The target was EF-hand calcium-binding domain-containing protein 2-like isoform X1 from Limulus polyphemus, possibly a single domain of it.

Target sequence: MIKVQSSFESDLQKKIVNAFEIFDQDGTRTVDIREIGTIMRSLGCCLSEADLQDILVELEDEDSPGYVNLETFLPMMTKFLLDQRFHPASSNKLLQAFQMFDADKKGYLTQAELTHFLTQDGECFTQDEMEEMLSAAVDPQSGHINYKEYVSHLVSENL

Starting minibinder sequence: SSVPEEMNYLISLVASSNDPEEMFRIMYKGLEIFKNNGDKKMYEFFRRWLEEREEEMSKMDPEKVKALALIFLLLLLQQLIEYQRRQ

All structures were modelled, and all effects on binding were computed from those models rather than measured.

The first mutant combined A67L and L68K in helix 4 of the binder. Ala67 had rested against the target's Ala97, Met100 and Phe101, and Leu68 against Phe101. The pair was predicted to be damaging, and the starting design remained the parent sequence. The mutant could not be placed on the target with confidence, so its contacts were unknown. Leucine may have been too bulky for the space alanine filled, or lysine may have put a charge against a nonpolar surface, but the two effects could not be separated.

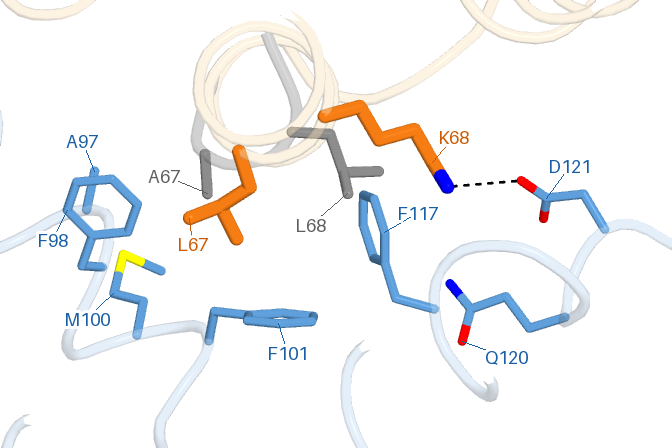
A67L and L68K are shown near the target's Ala97, Met100 and Phe101, with old side chains in gray, new ones in orange and target residues in blue. Each close-up shows one of several predicted models, with close polar atoms joined by dashes; only those that persist from model to model count as bonds in the text.

The next mutant paired E5Q in helix 1 with L75F in helix 4. The binder's Glu5 had only grazed the target's Asn158, while Leu75 lay against the target's Leu134. Computed binding went up, and both changes entered the parent sequence. Gln5 stayed peripheral, brushing the target's Leu82 and Asn158, whereas Phe75 reached Leu114, Met133 and Tyr150 as well as Leu134. Elsewhere, the binder's Ile71 picked up the target's Ala97, and its Gln79 lost a hydrogen bond to the backbone of Glu132. The aromatic ring probably filled a hydrophobic hollow that leucine had left partly empty, although neither change was tried alone.

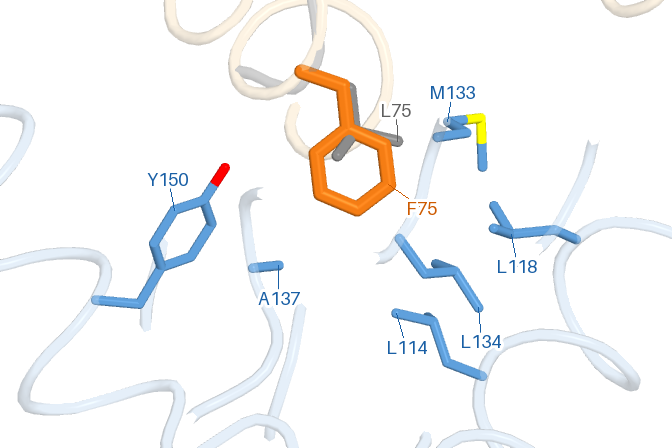
L75F is shown among the target's Leu114, Met133, Leu134 and Tyr150, with the old binder laid onto the new pose.

N8L replaced a helix 1 asparagine that had hydrogen-bonded to the target's Gln84 and leaned on its Leu159. This mutant outperformed the parent sequence in silico and took its place. Leu8 gave up those contacts and settled against the target's Phe86 and Asn158. Hydrogen bonds near the edge of an interface compete with water and often contribute little, so covering an aromatic ring with a nonpolar side chain was plausibly the better trade.

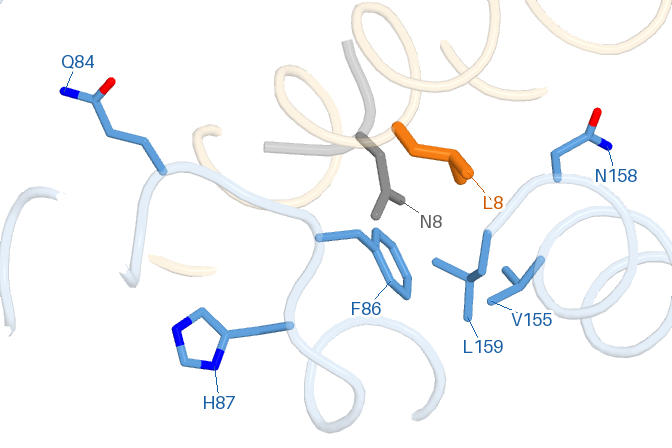
N8L is shown beside the target's Gln84, Phe86, Asn158 and Leu159.

N18D put a negative charge on a binder loop, where Asn18 had made no lasting contact with the target. The change was predicted to be tolerated, with no clear benefit, and was not kept. Asp18 also stayed clear of the target. A few contacts appeared elsewhere, including one between the binder's Phe75 and the target's Leu118, but they did not register in the outcome.

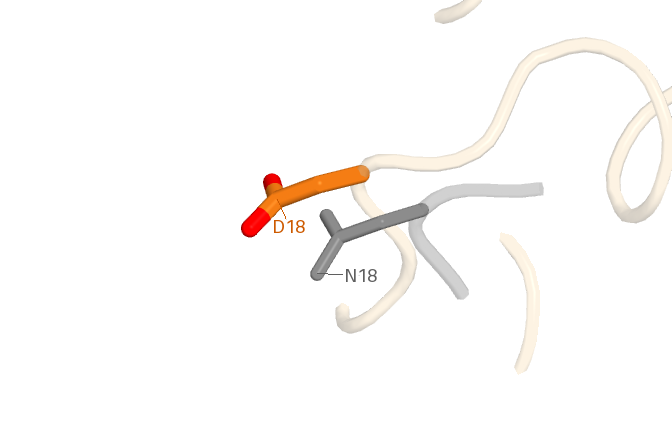
N18D is shown with no target residue close enough to be drawn.

In helix 3, E52D shortened a glutamate that had just reached the target's Cys124. Computed binding stayed about level, and the parent sequence was retained. Asp52 had no persistent contact with the target, and the binder's Phe75 lost touch with the target's Leu134. The glancing contact with Cys124 had apparently been worth little in this pose.

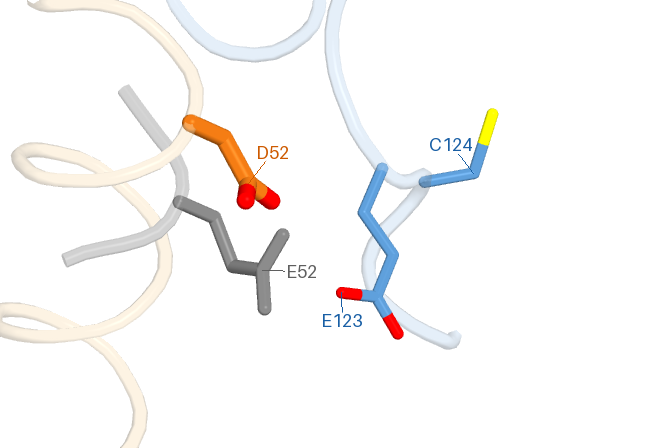
E52D is shown near the target's Glu123 and Cys124.

S16E changed a binder loop serine that had no regular partner on the target. The mutant was expected to bind about as well as the parent sequence and was set aside. Glu16 found no partner either, which probably explained the indifference. Farther away, the binder's Glu52 came close to the similarly charged Glu123 of the target, and its Arg48 lost a hydrogen bond to the backbone of Cys124, with no evident net cost.

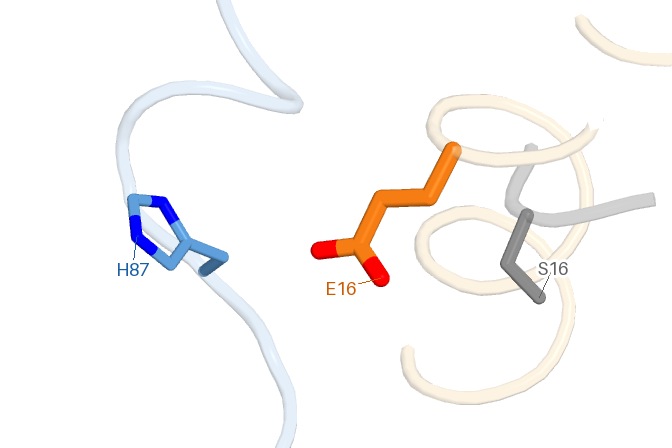
S16E is shown with the target's His87 nearby.

Toward the end of helix 4, I81M altered a residue that had lain against the target's Asn158. It was predicted to make little difference and was not carried forward. Met81 lay against the target's Leu154 and Glu157 instead. One set of contacts at the rim seemed to have been exchanged for another of similar value.

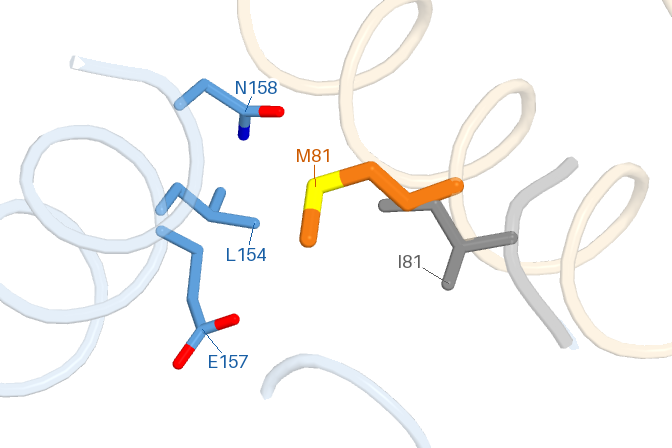
I81M is shown alongside the target's Leu154, Glu157 and Asn158.

L74I changed the branching of a helix 4 side chain nestled among the target's Leu94, Phe98, Tyr150 and Leu154. Computed binding went down sharply, and the parent sequence kept its leucine. Ile74 still met Leu94, Tyr150 and Leu154 but no longer Phe98. The binder's Leu70 also came away from the target's Lys93 and Leu94, while helix 1 gained some contacts. Isoleucine is as hydrophobic as leucine but branches next to the backbone, so a poorer fit of shape, perhaps with some strain in the helix, was the likely cause.

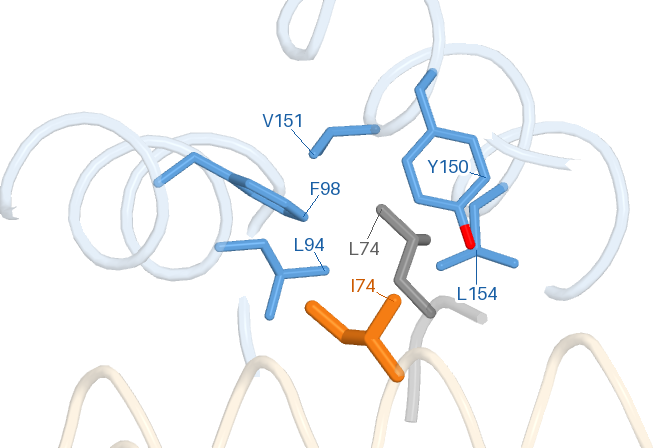
L74I is shown among the target's Leu94, Phe98, Tyr150 and Leu154.

E56N removed a negative charge from helix 3, where Glu56 had made only slight contact with the target's Gln120. The change was predicted to be advantageous and was adopted into the parent sequence. Asn56 hydrogen-bonded to the backbone of the target's Asp121, and neighbouring binder residues engaged the same loop: Arg53 met Gly122, Met60 met Asp121, and Lys64 formed a salt bridge with Asp121. Contacts of the binder's Phe45 and Lys64 with the target's Met133 and Met100, respectively, were lost. Since this target loop carried both Asp121 and Glu123, a short neutral amide probably let it approach more closely than a glutamate had.

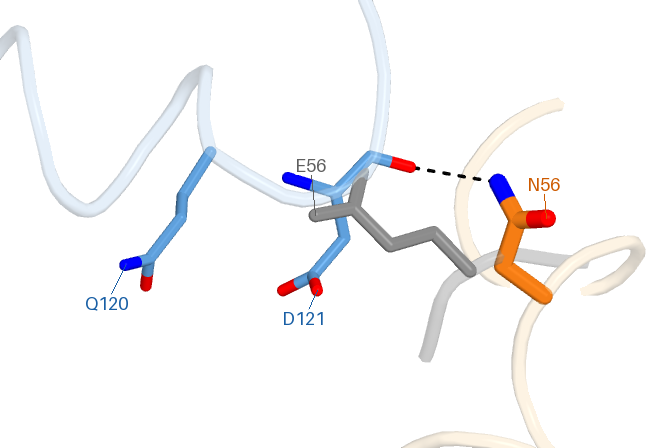
E56N is shown next to the target's Gln120 and Asp121.

M7A and R85K were made together, in helices 1 and 4. Neither the binder's Met7 nor its Arg85 had held a consistent contact with the target. The mutant performed much like the parent sequence in silico, and neither change was kept. Ala7 and Lys85 likewise stayed out of the interface, and although the binder's Phe75 lost contact with the target's Ala137, both positions appeared to matter little.

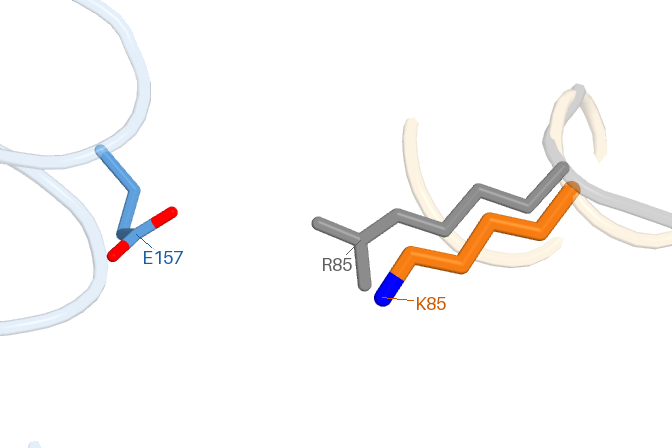
R85K is shown with the target's Glu157 nearby.

N18D was then tried on the parent sequence that now carried Asn56, with the binder's Asn18 still away from the target. Computed binding was again essentially unchanged, and the asparagine stayed. Asp18 made no contacts, suggesting that this loop position lay too far out for its charge to count.

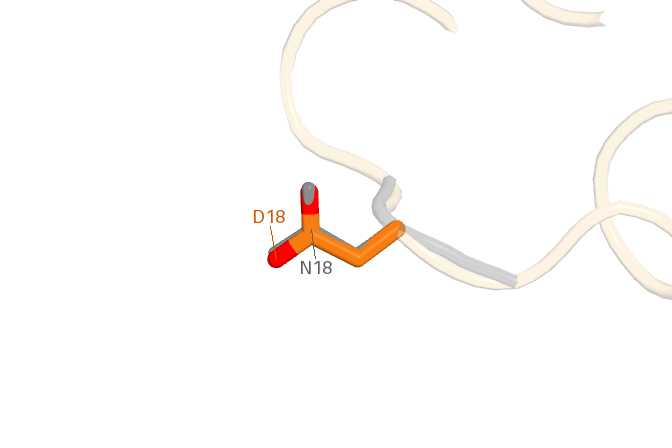
N18D is shown with the old binder laid onto the new pose and no target residue near enough to draw.

L74I was also repeated in this background, where the binder's Leu74 still sat among the target's Leu94, Phe98, Tyr150 and Leu154. The mutant was expected to be a much weaker binder and was dropped. This time Ile74 kept all of those neighbours, including Phe98, so the contacts did not explain the result. Loss of Phe98 could not account for both isoleucine mutants, which left side-chain shape or helix strain as the more plausible inference.

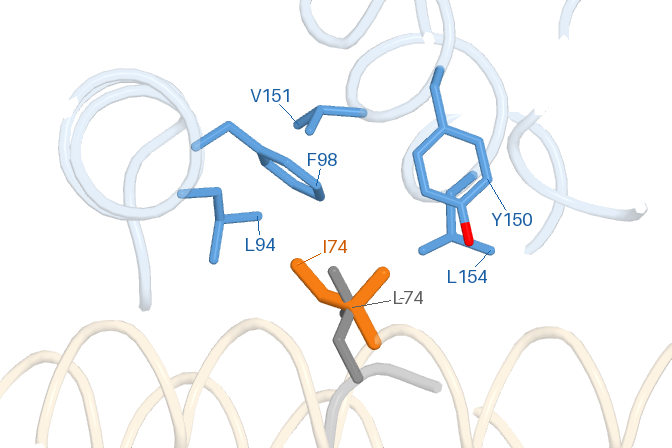
The repeated L74I change is shown with the target's Leu94, Phe98, Tyr150, Val151 and Leu154.

L77K and Q78Y changed adjacent residues of helix 4. Leu77 had lightly touched the target's Leu154, and Gln78 had fitted against its Ala136, Tyr150 and Leu154. The mutant underperformed the parent sequence in silico by a wide margin and was not pursued. Lys77 formed a salt bridge with the target's Glu157, and Tyr78 lay against Tyr150 and hydrogen-bonded to its backbone, but no longer met Ala136 or Leu154. The whole pose shifted, and the binder's Pro4, Leu8 and Tyr9 lost the target's Asn158, Phe86 and Arg85, respectively. The new polar contacts seemed not to make up for this displacement. The bulk of tyrosine or the charge of lysine could have caused it, and neither was tested separately.

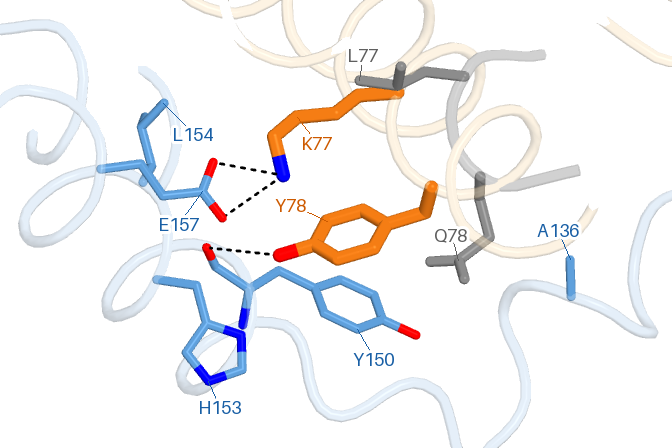
L77K and Q78Y are shown near the target's Ala136, Tyr150, Leu154 and Glu157.

E63L made a helix 4 residue nonpolar where Glu63 had skimmed the target's Met100. It was predicted to be tolerated without any gain, so the parent sequence stood. Leu63 was no more engaged with Met100 than the glutamate had been, though the binder's Gln79 regained its hydrogen bond to the backbone of the target's Glu132. The leucine was probably too distant to bury much surface.

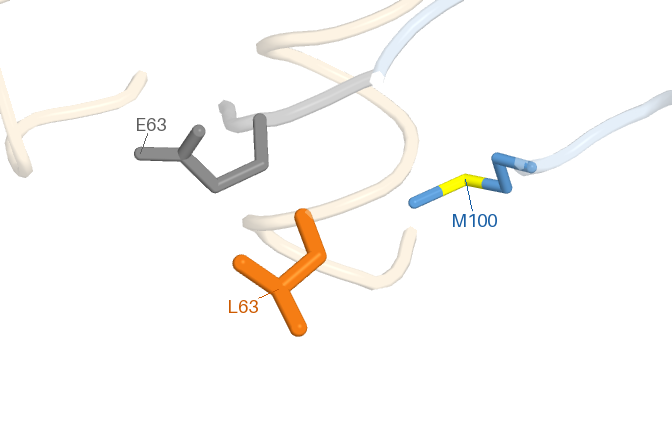
E63L is shown beside the target's Met100.

Another mutant joined E52N in helix 3 to K64S in helix 4. In the parent sequence, Glu52 had hydrogen-bonded to the backbone of the target's Glu123 and rested on Cys124, while Lys64 had hydrogen-bonded to the target's Gln120 and formed the salt bridge with Asp121. Computed binding went down, and both changes were discarded. Asn52 only brushed Glu123, and Ser64 only brushed the target's Met100. The binder's Arg53 and Asn56 also lost their hydrogen bonds to the backbone of the target's Leu118 and Asp121, which new contacts from its Phe45 and Trp49 evidently did not offset. The polar network along the target loop appeared to have come apart. Loss of the lysine was a reasonable suspect, since shortening residue 52 had been tolerated earlier, but that test preceded E56N and did not settle the matter.

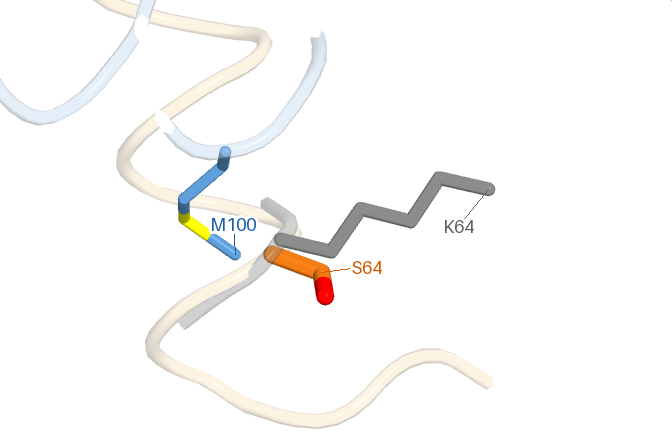
K64S is shown near the target's Met100, with the old binder laid onto the new pose.

The best design overall carried E5Q, N8L, E56N and L75F. It was predicted to bind far better than the starting design, and its interface was modelled with confidence.

Final minibinder sequence: SSVPQEMLYLISLVASSNDPEEMFRIMYKGLEIFKNNGDKKMYEFFRRWLEEREENMSKMDPEKVKALALIFLLFLLQQLIEYQRRQ

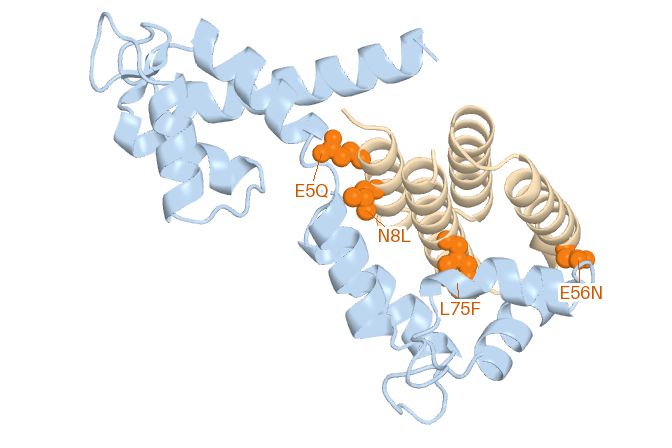
The whole final complex is shown with the target in pale blue, the binder in pale orange and the side chains that differ from the start as orange spheres.

Taken together, the predictions favored a closely fitted hydrophobic face on binder helix 4. Position 74 called for leucine rather than isoleucine against the target's Leu94, Phe98, Tyr150 and Leu154. Phenylalanine at 75, introduced alongside E5Q, suited the hollow lined by the target's Leu114, Met133, Leu134, Ala137 and Tyr150. The binder's small Ala67 and nonpolar Leu68, Leu70 and Ile71 covered the target helix from Lys93 to Phe101, and in helix 1 a leucine at 8 was preferred to asparagine beside the target's Phe86.

Along the target's acidic loop, the predictions favored a neutral hydrogen-bonding residue at binder position 56 and keeping the pair Glu52 and Lys64, with the lysine opposite the target's Asp121. The binder's Arg48, Trp49 and Arg53 added hydrogen bonds to the target backbone, Arg48 also paired with the target's Glu129, and Phe46 covered its Met133, though none of these was varied. The changes tried at binder positions 7, 16, 18, 63, 81 and 85 offered no computed gain. The predictions argued against isoleucine at 74, against combining added bulk and charge at 67 and 68 or at 77 and 78, and against shortening residues 52 and 64 together.